Designing a nanobody against a Lar family protein

How can a binder fit a surface where acidic side chains, which are costly to remove from water, lie among aromatic and aliphatic ones? That is the problem posed by a site made mostly of helices and loops on a Lar family restriction alleviation protein from Caldilineaceae.

Target sequence: MTEQLVFGSPEANRIAAEIKFMERVDRCPNCGQFAEIDKFVGCPPFTDYNGIPLPGGVYYRLGCRECRLWGDWAEDRSDAALVWSMTVETWWELNGERLNLEPPEEENGL

Starting nanobody: QVQLQESGGGLVQPGGSLRLSCAASGTASIELGMGWYRQAPGKERELVASIIGRGLIIYAESVEGRFTISRDNVKNTLYLQMNSLKPEDTAMYYCRDLLTKSWGQGTQVTVSS

Modelled complex:
């Protein structure tokens, strides 16, 4: 059963903070939509920086599901946002020639 | 504050190999994101390769299959293995900390027949 949000409740405050966090992260560079946060709980199929399996826990990544463009998994949302920002910057650096064609054709990604 | 020192550049013949190193000091930010860039005379600096997070590796199309980026988090050192070098790879190579946006001084790679 889903309970209604109570204004000022801990749940409503948590939702509001989440919205503010997501408004500050980079949009998808390919389509311009807001990024999504993806959460993994359990024993992850990915490793740490040295190739060692990570322990069970909670992991986050940011990205765009529609474009299949994701930052790497991180152990907290702040690091996930930093990783996503680096991924977005790298995307623009590789696609800089497209940006030099500012008058839009009916191109994908605008 | 992060300081970056590149080494390993030099003069090689086409088809040769070089391994660049970038020693980082200061914070452990090398673990979040690092990259190699290059700038040939008269051209704009361009991304060559990056390693982001645990191991998200991205290459420029012009070097994919020939260059390999890696890092050693214990030595706090970023590497670029460059194989099958071509004259168009001639450039000053820089490492960059993608978190702090800091640059190294660069190391010259010259591929000449």
């Amino acid at each position: 059963m889903t309970e209604q949000l109570v204004f000022g409740s801990p749940e409503a405050n948590r939702i509001a903070a989440e919205i503010k966090f997501m408004e500050r992260v980079d949009r998808c560079p390919n389509c311009g939509q807001f990024a999504e946060i993806d959460k993994f709980v359990g024993c992850p199929p990915f490793t740490d920086y040295n190739g060692i399996p990570l322990p069970g826990g909670v992991y986050y990544r940011l990205g765009c599901r529609e474009c299949r463009l994701w930052g790497d998994w991180a152990e907290d949302r702040s690091d996930a946002a930093l990783v996503w920002s680096m991924t977005v910057e790298t995307w623009w650096e590789l696609n800089g020639e497209r940006l030099n064609l500012e008058p839009p054709e009916e191109e994908n990604g605008l | 504050q992060v300081q970056l020192q590149e080494s390993g550049g030099g003069l090689v013949q086409p088809g040769g190999s070089l391994r660049l190193s970038c020693a980082a000091s200061g914070t452990a930010s090398i673990e979040l994101g690092m990259g190699w860039y290059r700038q040939a005379p008269g051209k704009e600096r361009e991304l060559v390769a990056s390693i982001i997070g645990r191991g998200l590796i991205i290459y420029a199309e012009s070097v994919e299959g020939r260059f390999t980026i890696s890092r050693d988090n214990v030595k706090n050192t970023l590497y670029l293995q460059m194989n099958s070098l071509k004259p168009e790879d001639t450039a000053m190579y820089y490492c960059r900390d993608l978190l702090t946006k800091s640059w190294g001084q660069g190391t010259q790679v010259t591929v000449s027949s």

However plausible they look, the structures and binding effects described here are computed, not measured. Each variant is made from, and compared with, the parent sequence, meaning the best design so far. All changes are in the binder.

Problem: Does L99→E in CDR3 make the nanobody a weaker binder?

Solution: No, predicted binding is about the same. Leucine rests against target L82 and M86, while glutamate keeps only M86, so the L82 contact seems dispensable. L99 stays.

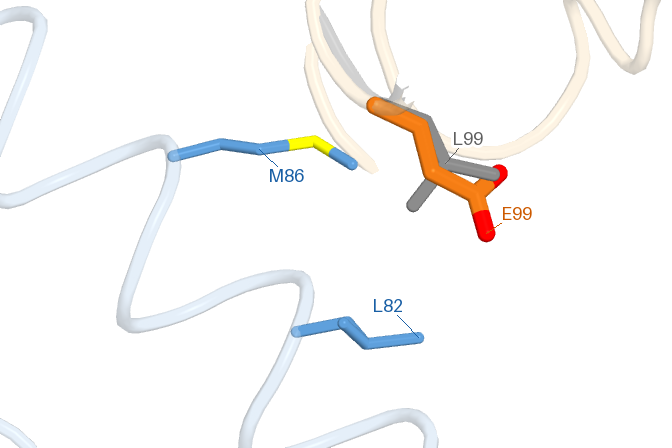
L99→E beside target L82 and M86, with the old side chain gray, the new one orange and target residues blue. The close-ups each come from a single predicted structure, whose polar contacts are dashed; the text goes by what most predictions agree on, which may be fewer bonds.

Problem: Is I52→Y in CDR2 worth making?

Solution: Probably not; binding is predicted to fall sharply. Isoleucine nestles against target V83 and M86, and the tyrosine variant cannot be placed reliably. The ring may be too large for this nonpolar patch.

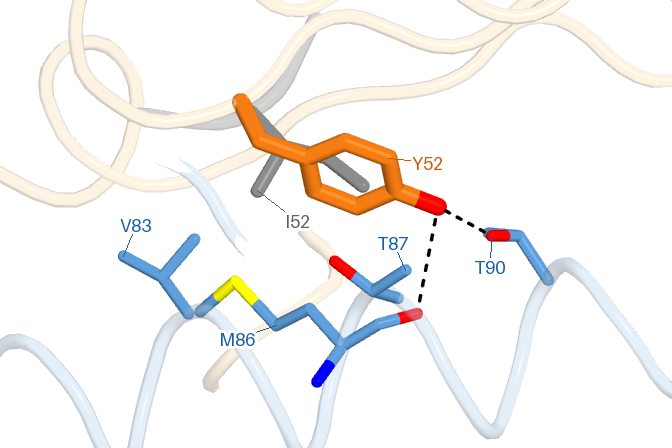
I52→Y with target V83, M86, T87 and T90.

Problem: Would G55→H in CDR2 give a stronger or a weaker candidate?

Solution: Stronger, the prediction suggests. Glycine only grazes target D72, whereas histidine lies against target F46 and D72 and hydrogen-bonds to D72 through both backbone and side chain, which probably explains the gain. Binder R54 meanwhile trades contacts with target D48 and W73 for a salt bridge to E75. This becomes the parent sequence.

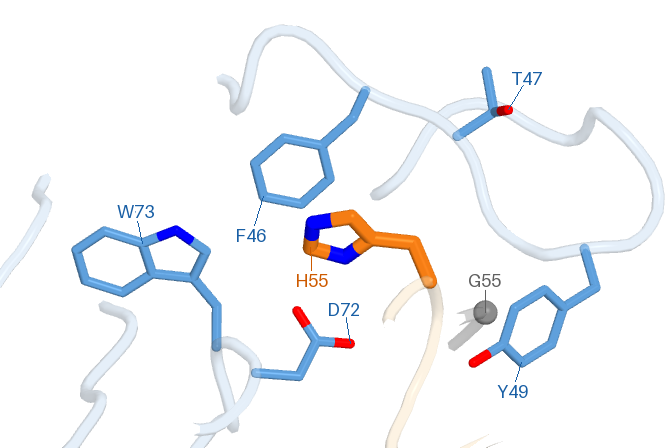
G55→H with target F46, Y49, D72 and W73.

Problem: Is binding lower or higher after H55→Y?

Solution: Lower, as modelled. No dependable pose emerges, but tyrosine may be unable to reproduce the hydrogen bond from histidine's compact ring to target D72.

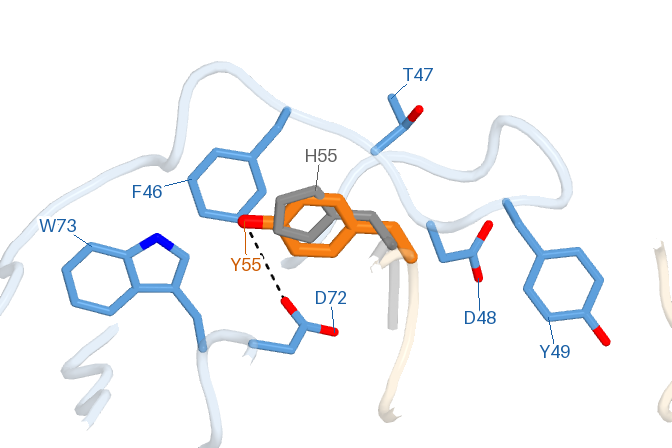
H55→Y with target F46, Y49 and D72.

Problem: Would L32→Y in CDR1 tighten or loosen the grip?

Solution: Neither is expected. Leucine brushes target D79, L82, V83 and M86; tyrosine settles against all but V83 and hydrogen-bonds to D79. The added contacts bring no evident benefit, and L32 stays.

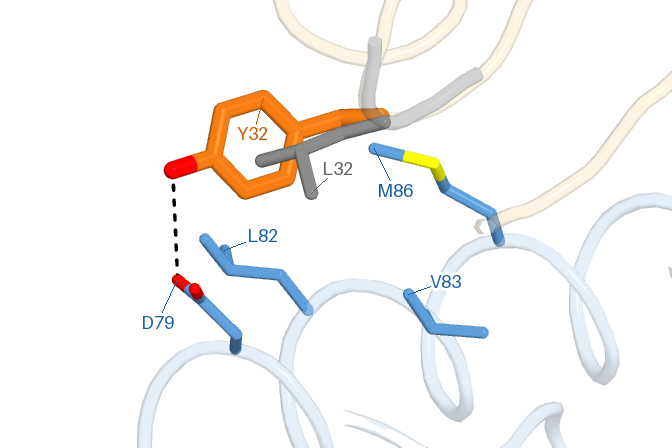
L32→Y with target D79, L82, V83 and M86.

Problem: Do G53→S and R54→T together in CDR2 weaken the binder?

Solution: Yes, predicted binding is far weaker. In the parent sequence, G53 makes a backbone hydrogen bond with target Y49, and R54 engages target L54, D72 and E75. The variant has no trustworthy pose, and neither change can be blamed alone.

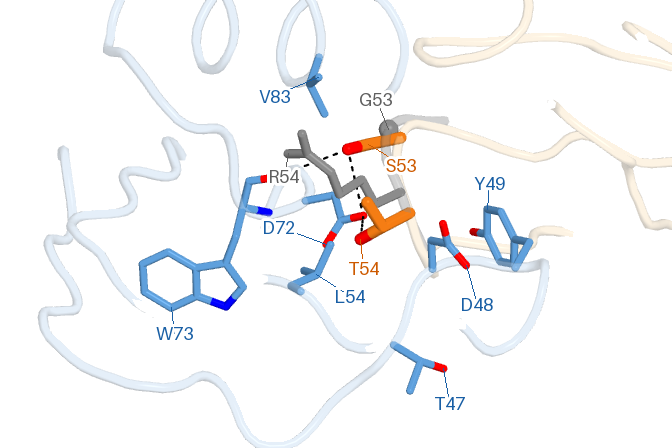
G53→S and R54→T with target Y49, L54, D72 and V83.

Problem: Is H55→D worth making?

Solution: Probably not; a drop in binding is predicted. Aspartate keeps the backbone hydrogen bond to target D72 but gives up the side-chain bond and the packing against F46 and D72. It also puts a negative charge beside D72, where repulsion is likely.

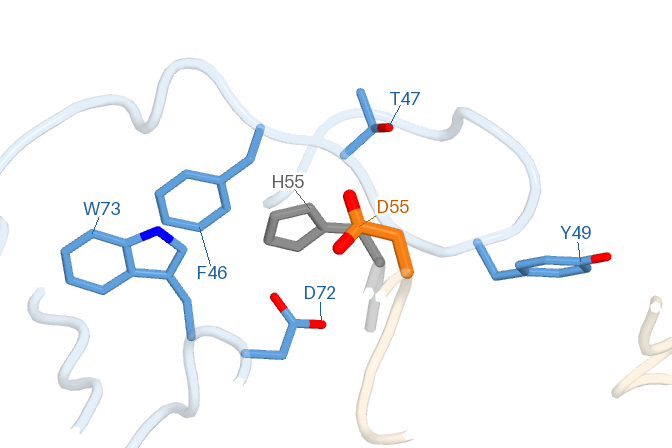
H55→D with target F46, D72 and W73.

Problem: Would H55→F with Y59→S, both in CDR2, give a stronger or a weaker candidate?

Solution: Much weaker, by prediction, and its placement is uncertain. Phenylalanine cannot make histidine's side-chain hydrogen bond to target D72. Binder Y59 only skims target L94, but its replacement may also contribute.

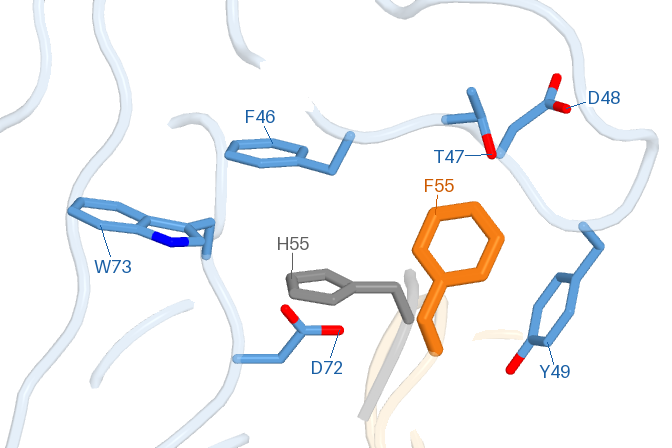
H55→F with target F46, Y49 and D72.

Problem: Is binding lower or higher after G53→N?

Solution: Lower, as computed. Asparagine retains the backbone bond to target Y49, adds packing against D72 and V83, and hydrogen-bonds to the W73 backbone. These contacts do not explain the loss; perhaps the loop needs a backbone shape that glycine adopts more easily.

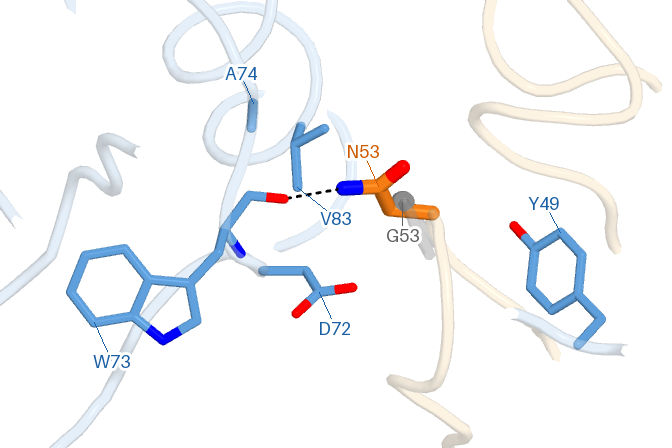
G53→N with target Y49, D72, W73 and V83.

Problem: Would R54→Y tighten or loosen the grip?

Solution: It is predicted to tighten it. The salt bridge to target E75 goes, but tyrosine keeps the contact with target L54 and the backbone bond to D72. It also meets the target's F46, Y59 and W73 and adds a backbone bond to Y49. This aromatic cluster apparently suits a ring better than a flexible, charged chain. The change joins H55 in the parent sequence.

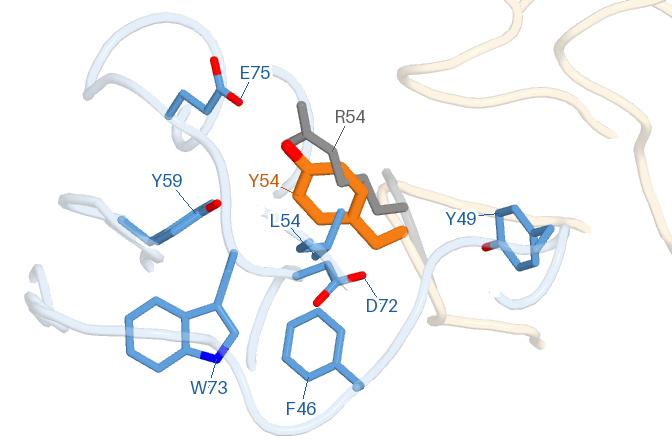
R54→Y with target F46, L54, Y59, W73 and E75.

Problem: Do G53→L and I57→K in CDR2 make a weaker binder?

Solution: Yes, far weaker in the model. Leucine reaches target D72, A74 and V83 but loses glycine's backbone bond to Y49. Lysine finds no lasting partner where isoleucine lay against target Y49, and binder I51 also lets go of that ring. Disturbing the hold on Y49 is a plausible cause, though the two changes cannot be separated.

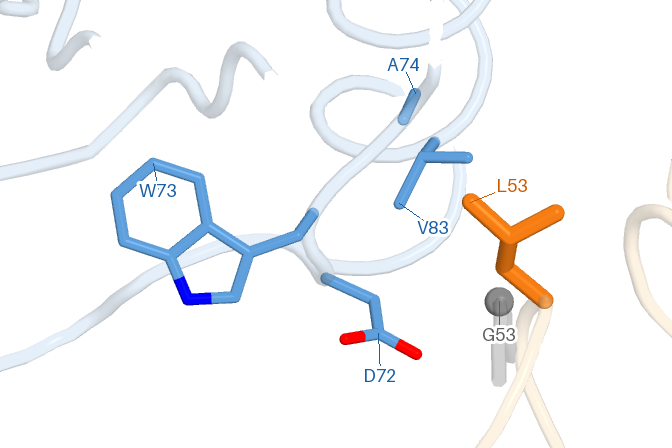
G53→L with target D72, W73, A74 and V83.

Problem: With binder Y54 now in place, is L32→Y worth making?

Solution: Not for binding; little difference is expected. Leucine already touches target D79 and M86, and tyrosine adds a hydrogen bond to D79, which may merely replace one with water. L32 again stays.

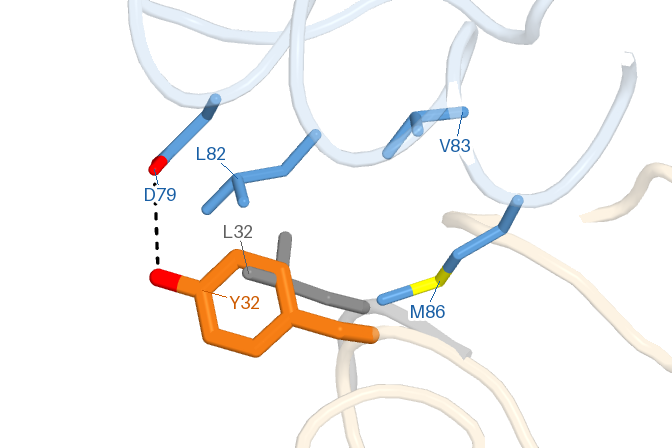
L32→Y with target D79, L82, V83 and M86.

Problem: Would I58→F in CDR2 with L98→M in CDR3 give a stronger or a weaker candidate?

Solution: Stronger, according to the prediction. Phenylalanine sits on target T90 as isoleucine does, while methionine keeps target M86 and extends to E89. Binder S50 gains a hydrogen bond to target T90, and binder I52 a backbone bond to target Y49, although binder Y37 and R96 lose their polar links to target E93. The pair may seat the binder better, but neither change earns sole credit. Both enter the parent sequence.

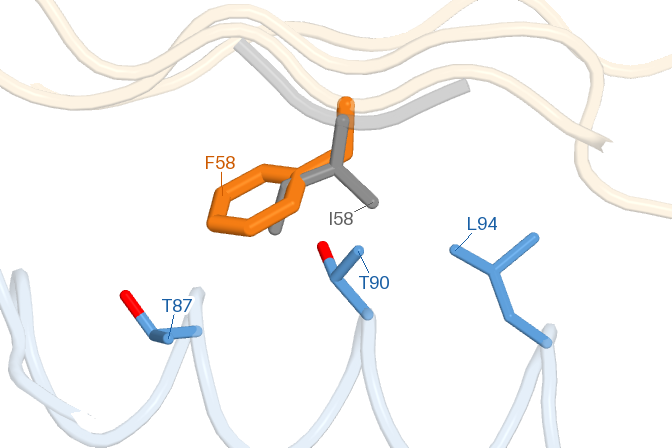
I58→F with target T87, T90 and L94.

Problem: Is binding lower or higher after H55→Y with M98→L?

Solution: Much lower, as modelled. Tyrosine still lies against target F46 and D72 but lacks the side-chain hydrogen bond to D72, and leucine no longer reaches target E89. The bond from binder S50 to target T90 also disappears. H55→Y alone is unfavorable in an earlier parent sequence, so it probably accounts for some of this loss.

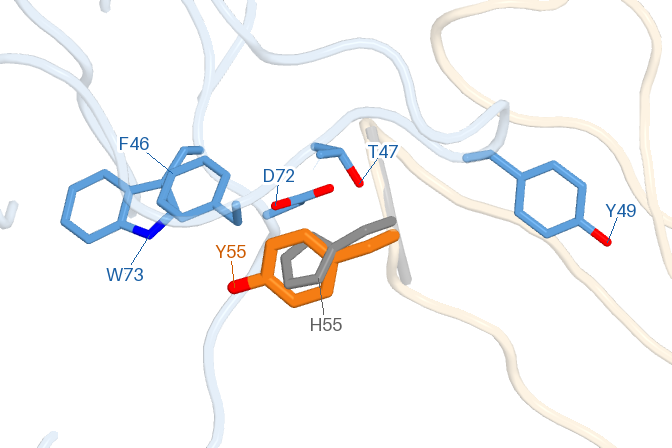
H55→Y with target F46, Y49 and D72.

Problem: Would S50→W and L56→D in CDR2 tighten or loosen the grip?

Solution: They are predicted to loosen it greatly. Tryptophan replaces serine's hydrogen bond to target T90 with bulky packing. Aspartate loses leucine's backbone bond to target Y49 and its contact with G71, while remaining against acidic D72. Crowding, charge repulsion or both could be responsible.

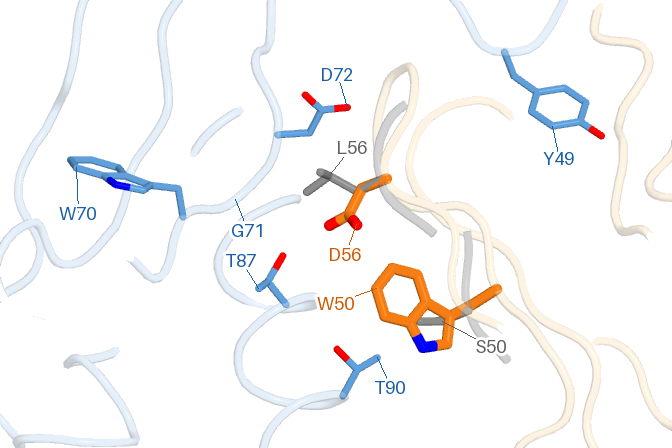
S50→W and L56→D with target Y49, G71, D72 and T90.

Problem: Do S50→D and G53→D weaken the binder?

Solution: Yes, a large loss is predicted. The original residues hydrogen-bond to target T90 and Y49 respectively, and the variant has no reliable pose to compare. Adding two carboxylates near an acidic surface and removing the glycine are both possible causes.

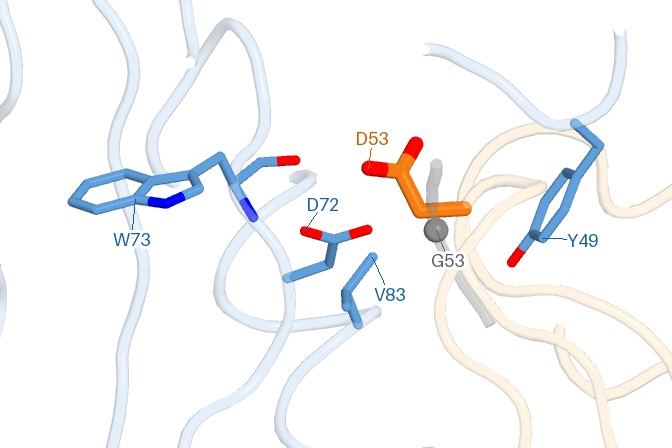
G53→D, with the variant laid onto the earlier design's pose, beside target Y49, D72, W73 and V83.

Problem: Is E31→R in CDR1 worth making?

Solution: Not for binding, which is expected to stay about level. Neither side chain keeps hold of the target, so the charge reversal is probably too distant to matter. E31 stays.

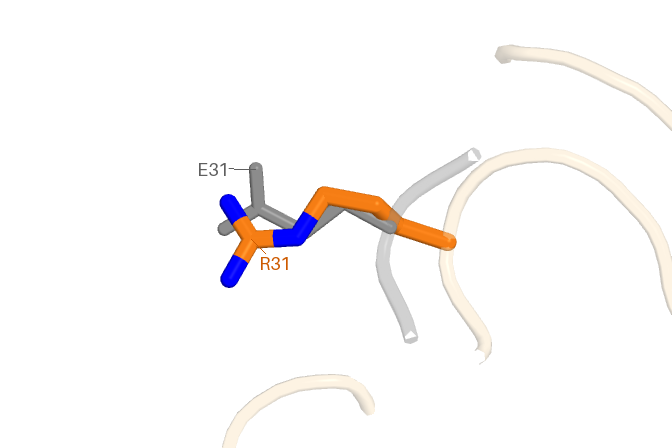
E31→R, with no target residue close enough to draw.

The best design combines R54→Y, G55→H, I58→F and L98→M. It is predicted to bind far better than the starting nanobody, and its interface is modelled with confidence.

Final sequence: QVQLQESGGGLVQPGGSLRLSCAASGTASIELGMGWYRQAPGKERELVASIIGYHLIFYAESVEGRFTISRDNVKNTLYLQMNSLKPEDTAMYYCRDMLTKSWGQGTQVTVSS

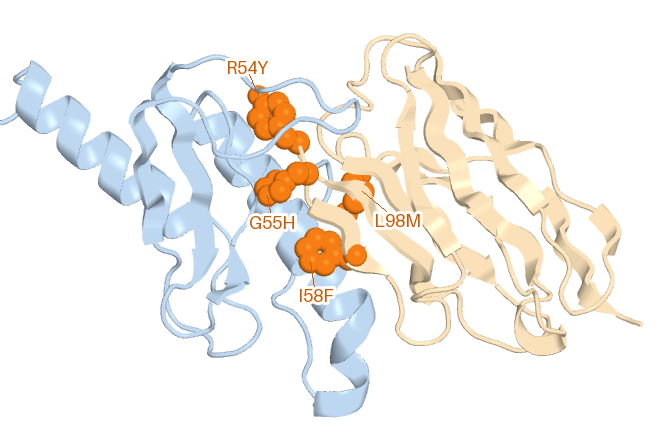
The final complex, with the target pale blue, the binder pale orange and side chains that differ from the start as orange spheres.

The predictions favor a binder whose CDR2 carries the interface, with the backbone of residues 52 to 56 hydrogen-bonded to target Y49 and D72. They prefer tyrosine at 54, against target F46, L54 and W73, and histidine at 55, which both packs and bonds to target D72. They also support keeping glycine at 53 and a compact aliphatic residue at 52, against target V83 and M86. Nonpolar L56 and I57 and small, polar S50 look worth retaining in the binder, though that evidence comes from paired changes.

Along the helical surface, the predictions favor binder F58 and M98 as a pair, the first on target T90 and the second on M86 and E89. Binder Y37, L47 and R96 add contacts whose importance is untested, while the changes at 31, 32 and 99 make little difference. The things to avoid are a bulky ring at 52, a side chain at 53, replacing histidine at 55, and new negative charge in CDR2, particularly beside target D72.